# Engineering a nanobody against a VapC homolog

The target was a homolog of the endonuclease VapC from Haloferacales.

Target sequence: MGQVTVVFDTNVLISGFGFGGKPKECIDLAVMGYVQMVISEDALDEFRRVLTYDRLPFDEEEQQTLPDDLIRLTGAKVINPEVSVEVIEDDPDDDVFLECALAAGADYIVSGNDHLLDEHPFRGIKIVEPAEFLTLIRD

Starting nanobody, numbered sequentially along the chain: EVQLVESGGGLVQPGRSLTLSCAASGFTIIGSVLGWYRQAPGKQRELVAAILDSSTNYADSVKGRFTISRDNAKNSIYLQMNSLRPEDTALYYCAAQSTRGKGDEYWGQGTQVTVSS

Predicted structure:
Amino acid sequence: MGQVTVVFDTNVLISGFGFGGKPKECIDLAVMGYVQMVISEDALDEFRRVLTYDRLPFDEEEQQTLPDDLIRLTGAKVINPEVSVEVIEDDPDDDVFLECALAAGADYIVSGNDHLLDEHPFRGIKIVEPAEFLTLIRD
Amino acid sequence: EVQLVESGGGLVQPGRSLTLSCAASGFTIIGSVLGWYRQAPGKQRELVAAILDSSTNYADSVKGRFTISRDNAKNSIYLQMNSLRPEDTALYYCAAQSTRGKGDEYWGQGTQVTVSS
């Protein structure tokens, strides 16, 4: 039986590593091997960039090491989708997560972003908040 | 034009409650880390509470007393301050930083909270 495949948006990753709570619990499912995380090169680049923002609680060492630690700890599959999706008009940068999930055949996108959540369901992909994801997977 | 406008400050007695509001215009708060900061005279500005989507973080000195929240439809965030103490006296600022693009950072002008007998 195939493992559940999930894409986490950047703010779920940032919240999990920087704030904790439900986003951290979602990432921990991937760390423990209960779900397979997938991330695109574009999304990983966004994660690297956002880690450096002054309002976020990452020191210089964390900014340097967390992108590699994310991949090592979760076993995330890094992909490079070659097709573009133009779905989220208000924030085209969020199309990156739809592209990643489509290319990977992911079951879920986990996001707290209403622009992404409003696209649920997207071509069979479920787009849910962290708390809902935990409920669905733990059942 | 981007603006953050705080309101709700005032003079209150110790033990009472106060709600601060921050209305954003010129950008959406969706996809931004949002926070309340405060600065007392002669002290450095300090983080009080931050919110990113539904995840929150609080300074130890306010945990259990203060609650940050957001209303996406009103493009606003709030700070509910309960059990106020004289040491909470400060100028309170709202701040936002987009998690997209260049990470543009915005600050309000502040609202004064004074807790005194």

All structures and changes in binding were computational predictions, and none was checked by measurement.

## CDR3 and CDR1

The first mutant carried Thr99→Met and Gly103→Ile in the nanobody's CDR3. Thr99 had hydrogen-bonded to target Asn11 and rested against target Val50, while the Gly103 backbone bonded to target Tyr53. The pair was predicted to be severely damaging, so the starting design remained the current lead. No reliable binding pose emerged, perhaps because the larger side chains did not fit.

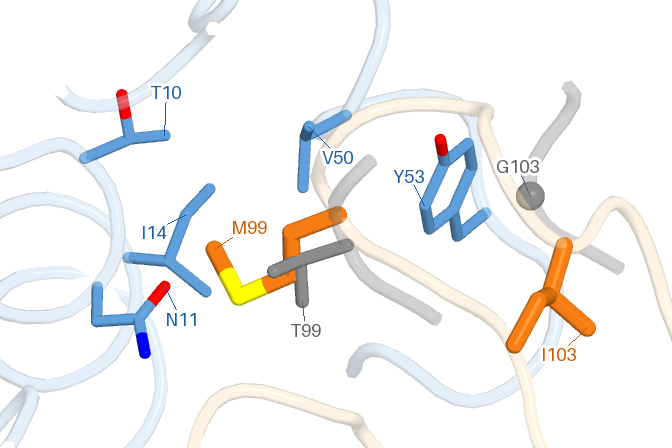
Thr99→Met and Gly103→Ile near target Asn11, Val50 and Tyr53, with old side chains gray, new ones orange and target residues blue. Each close-up shows one of several predicted models, with close polar atoms joined by dashes; the discussion ignores those that don't recur across predictions.

Val33→Met in CDR1 was paired with Ser98→Lys in CDR3. Val33 had lain against target Arg55 and Leu56, and Ser98 had grazed target Tyr53. This mutant was predicted to be advantageous and became the current lead. Met33 kept both contacts, while backbone hydrogen bonds formed from Lys98 to target Tyr53 and from Gly31 to target Asn11. These may have outweighed the bonds that binder Gln97 lost to the target backbone.

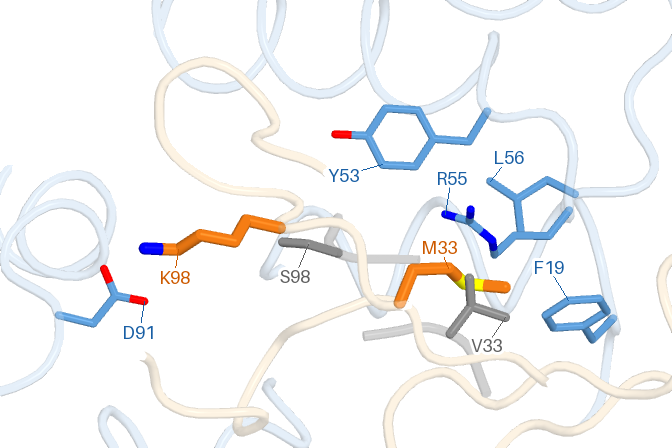
Val33→Met and Ser98→Lys with target Tyr53, Arg55 and Leu56.

## CDR2 and CDR1

The next substitutions were Ile30→Leu in CDR1, beside target Asp114 and His115, and Ser55→Phe in CDR2, where serine had touched target Phe19 and hydrogen-bonded to target Ser15. They were predicted to be very harmful and were dropped. The packing partners stayed the same, but phenylalanine could not supply the hydrogen bond, a possible part of the cost.

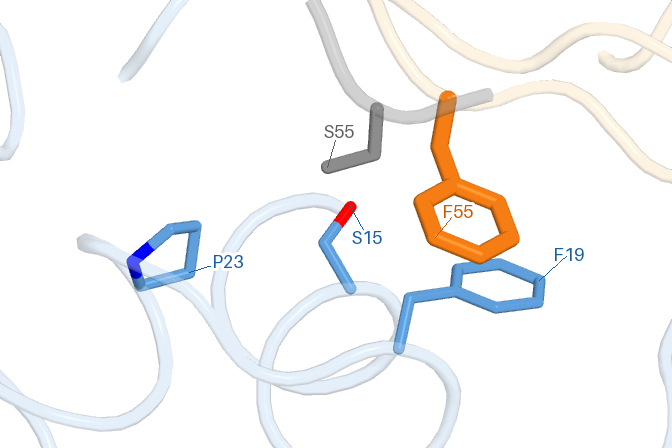
Ser55→Phe with target Ser15, Phe19 and Pro23.

Met33→Val restored the original residue against target Arg55 and Leu56, while Ser54→Arg replaced a CDR2 serine with no lasting contact. The combination was predicted to be helpful and became the current lead. Val33 also touched target Tyr53, and Arg54 formed a salt bridge with target Glu129. That charge pair was a plausible source of the gain, although neither substitution was tested alone.

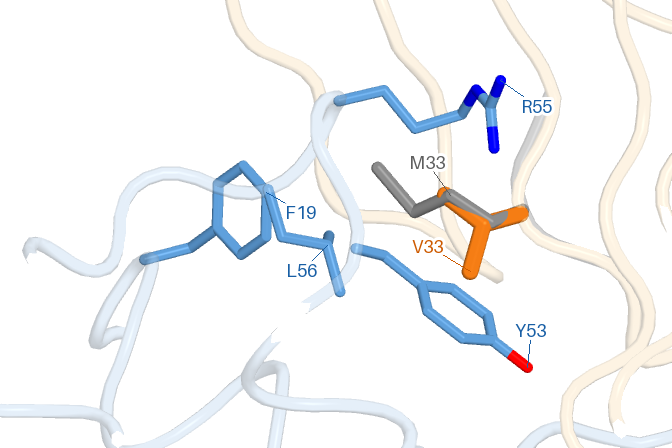
Met33→Val with target Tyr53, Arg55 and Leu56.

Asp53→Tyr and Arg54→Lys altered CDR2 neighbors that had contacted target Gly112 and Glu129, respectively. Predicted to be harmful, they were set aside. Tyr53 hydrogen-bonded to target Glu129 and reached target Pro23 and Pro130, but Lys54 made no salt bridge. The added aromatic packing apparently did not compensate.

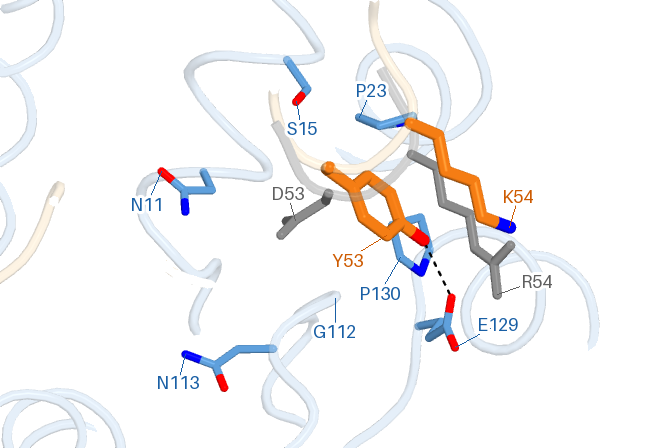
Asp53→Tyr and Arg54→Lys with target Pro23, Gly112, Glu129 and Pro130.

Ser32→Asn changed a CDR1 residue without a stable partner, and Arg54→Ser changed the partner of target Glu129. This mutant was predicted to be damaging, and the current lead stood. Asn32 only brushed target Asn11, while the short, neutral Ser54 lost contact, again suggesting that the salt bridge mattered.

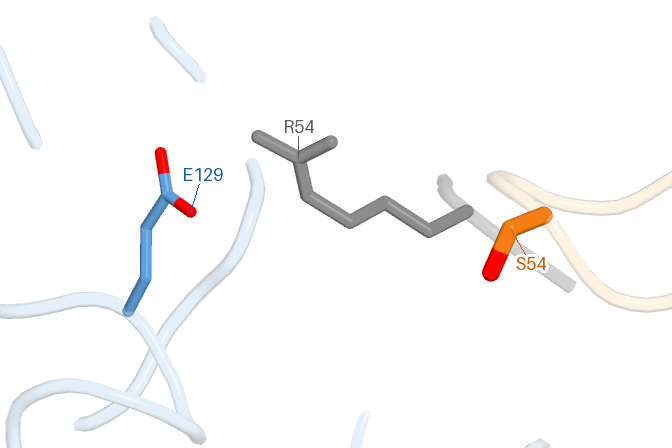
Arg54→Ser with target Glu129.

Thr28→Ser in CDR1 and Asn57→Gly in CDR2 shortened residues that had rested on target His115 and Phe19, respectively. Together they were predicted to be advantageous, and both entered the current lead. Each new residue only skimmed its partner, and binder Ser55 lost its bond to target Ser15. The contacts did not explain the improvement.

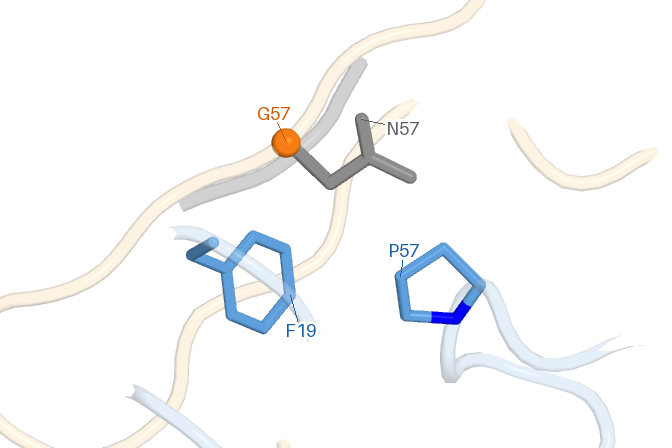
Asn57→Gly with target Phe19 and Pro57.

Within CDR2, Leu52→Tyr accompanied Gly57→Ala. Leu52 had sat against target Asn11 and Ile14, with Gly57 at the edge of target Phe19. The mutant was predicted to be highly damaging and was discarded. Tyr52 bonded to the backbone of target Asn11, but binder Gly31 and Thr99 lost their hydrogen bonds to that residue. The bulky ring may have disturbed this polar network.

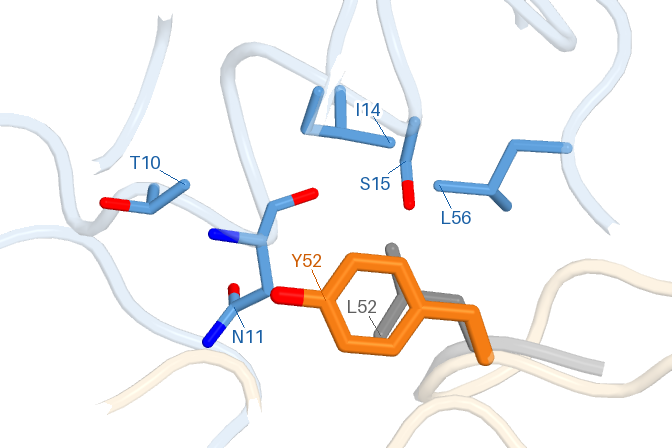
Leu52→Tyr with target Asn11, Ile14 and Leu56.

## Polar contacts across the loops

In CDR3, Gln97→Asp and Thr99→Trp replaced hydrogen-bond partners of target Arg55 and Asn11, respectively. The pair was predicted to be very harmful and was not kept. Asp97 formed a salt bridge with target Arg55, but Trp99 lost threonine's contacts and merely grazed target Tyr53 and Asp91. Like the methionine mutant, this suggested that position 99 suited a small polar residue.

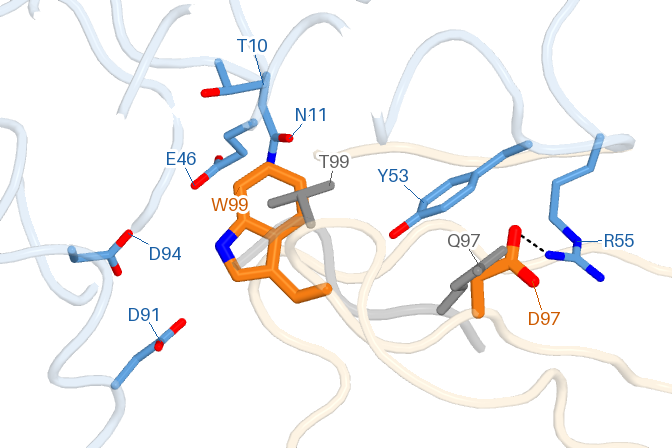
Gln97→Asp and Thr99→Trp with target Asn11, Tyr53, Arg55 and Asp91.

Another mutant joined Ile30→His to Arg54→Tyr. Ile30 had lain along target Asn113, Asp114 and His115, while Arg54 paired with target Glu129. The change was predicted to be harmful, leaving the current lead in place. His30 bonded to the backbone of target Asp114 but left His115, and neutral Tyr54 could not form the salt bridge. Either loss could have contributed.

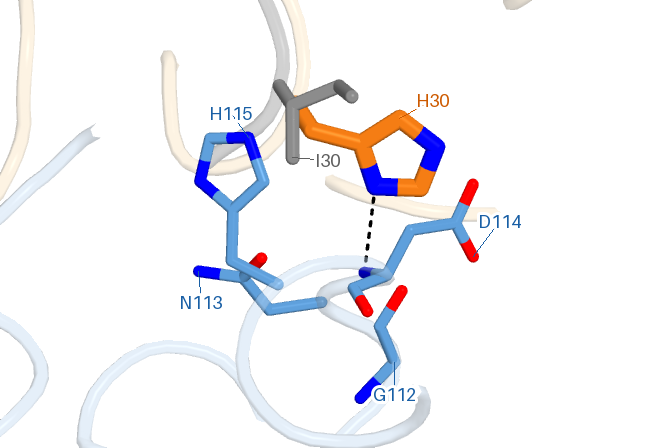
Ile30→His with target Asn113, Asp114 and His115.

Ser55→Asp and Gly57→His both faced target Phe19, which the serine had contacted and the glycine had scarcely reached. They were predicted to be damaging and were dropped. Asp55 hydrogen-bonded to target Ser15 and both new residues met Phe19, so the contacts offered no clear explanation.

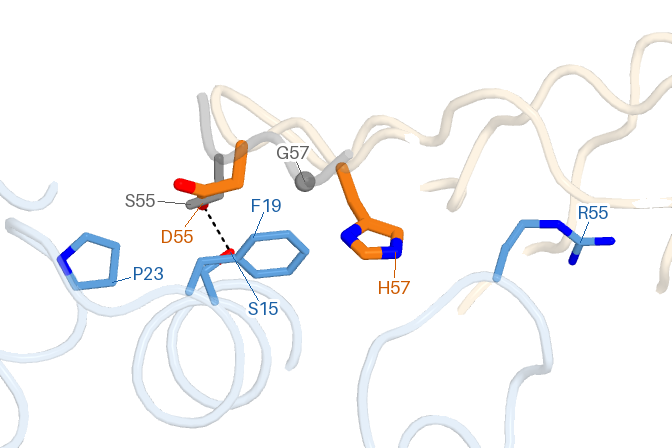
Ser55→Asp and Gly57→His with target Ser15 and Phe19.

## Around target Arg55 and Tyr53

Ser28→Thr restored the original residue at a light contact with target His115, and Ala50→Tyr enlarged a CDR2 residue lying against target Arg55. This mutant was predicted to be severely harmful and was rejected. Thr28 regained its packing, whereas Tyr50 met target Phe19 and Pro57 instead of Arg55. Binder Tyr37 also lost its bond to target Asp54, suggesting that the new ring disturbed its surroundings.

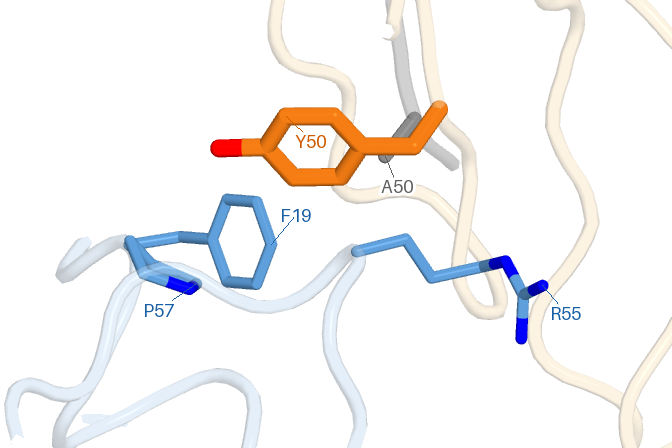
Ala50→Tyr with target Phe19, Arg55 and Pro57.

In CDR1, Val33→Asp came with Leu34→Tyr. Val33 had nestled among target Tyr53, Arg55 and Leu56, while Leu34 had brushed Arg55. Predicted to be highly damaging, the pair was abandoned. Asp33 bonded to target Asn11 and formed a salt bridge with target Arg55, but Tyr34 found no stable partner and the nanobody shifted position. A charge probably substituted poorly for valine's nonpolar packing, though tyrosine could also have disturbed the fold.

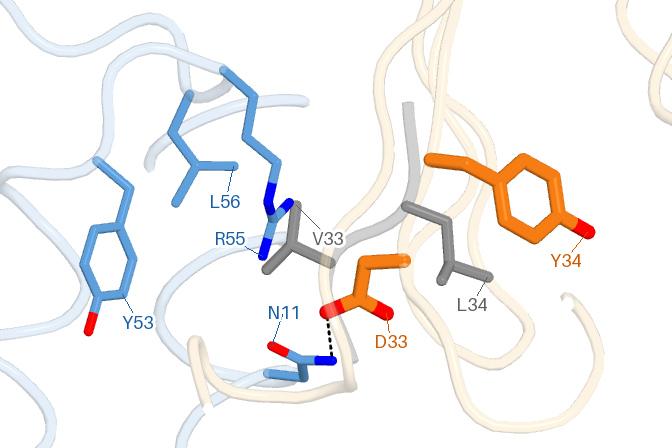
Val33→Asp and Leu34→Tyr with target Asn11, Tyr53, Arg55 and Leu56.

Arg54→Gly changed the partner of target Glu129, while Gly103→Gln changed a residue lightly touching target Arg49 and Tyr53. The result was predicted to be harmful, and the current lead was retained. Gln103 settled against target Arg49, but binder Gly101 lost its backbone bond there and Gly54 made no lasting contact. The missing salt bridge was again a likely factor.

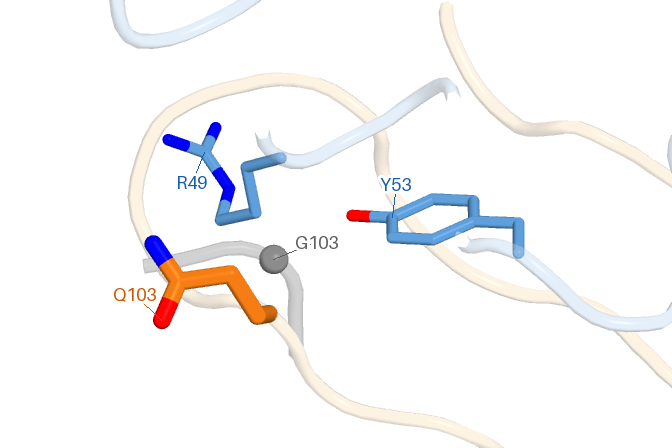
Gly103→Gln with target Arg49 and Tyr53.

Leu34→Phe and Gly35→Phe placed aromatic rings at CDR1 positions that had only skimmed target Arg55. They were predicted to be very damaging and were not adopted. Phe34 had no stable contact, while Phe35 pressed against target Arg55 and Leu56. Binder Val33 lost target Tyr53 and Arg55, and binder Gly31 lost its bond to target Asn11, consistent with crowding.

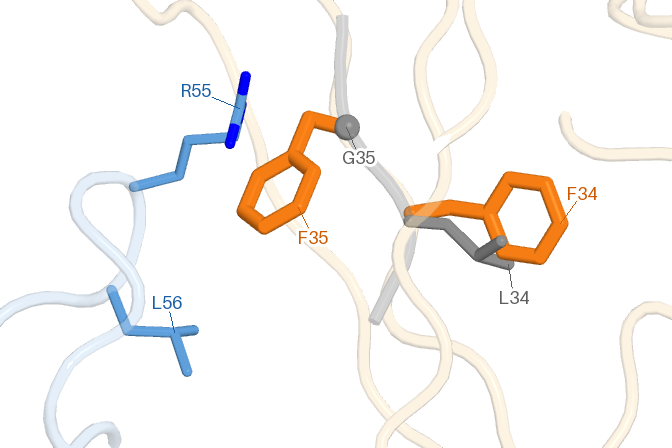
Leu34→Phe and Gly35→Phe with target Arg55 and Leu56.

## The whole interface

The best design carried Thr28→Ser, Ser54→Arg, Asn57→Gly and Ser98→Lys. This set was predicted to be highly advantageous relative to the start, with a confidently modelled interface.

Final sequence: EVQLVESGGGLVQPGRSLTLSCAASGFSIIGSVLGWYRQAPGKQRELVAAILDRSTGYADSVKGRFTISRDNAKNSIYLQMNSLRPEDTALYYCAAQKTRGKGDEYWGQGTQVTVSS

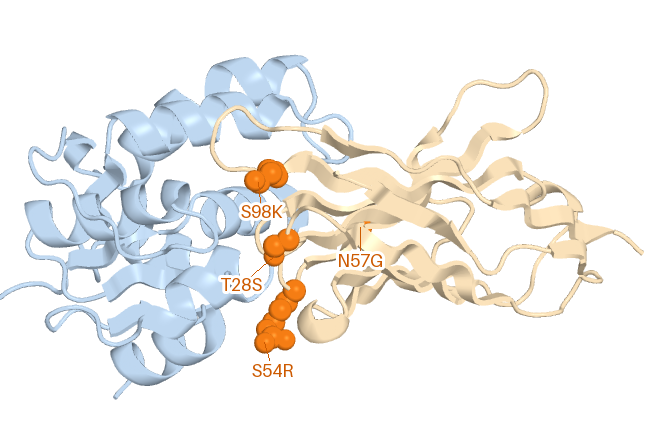
The final complex, with the target pale blue, the binder pale orange and side chains that differ from the start shown as orange spheres.

The predictions favored a binder that surrounded target Arg55 with compact nonpolar residues (Val33 and Ala50), hydrogen-bond partners (Tyr37 and Gln97) and an acid (Glu105). At target Asn11, they favored small, polar Thr99, aliphatic Leu52 and a backbone bond from Gly31. Binder Ile30 supplied nonpolar packing by target His115, and small residues at binder positions 55 and 57 suited target Phe19. Binder arginines met the acidic patches: Arg54 paired with target Glu129, and Arg100, which was never varied, with target Asp9, Glu46 and Asp94.

The predictions disfavored mutants that removed Arg54, put an acid at binder position 33, or added bulk at positions 34, 35, 50, 52, 55 or 99, even when new contacts formed. Because the substitutions came in pairs, each preference for a single position remained an inference.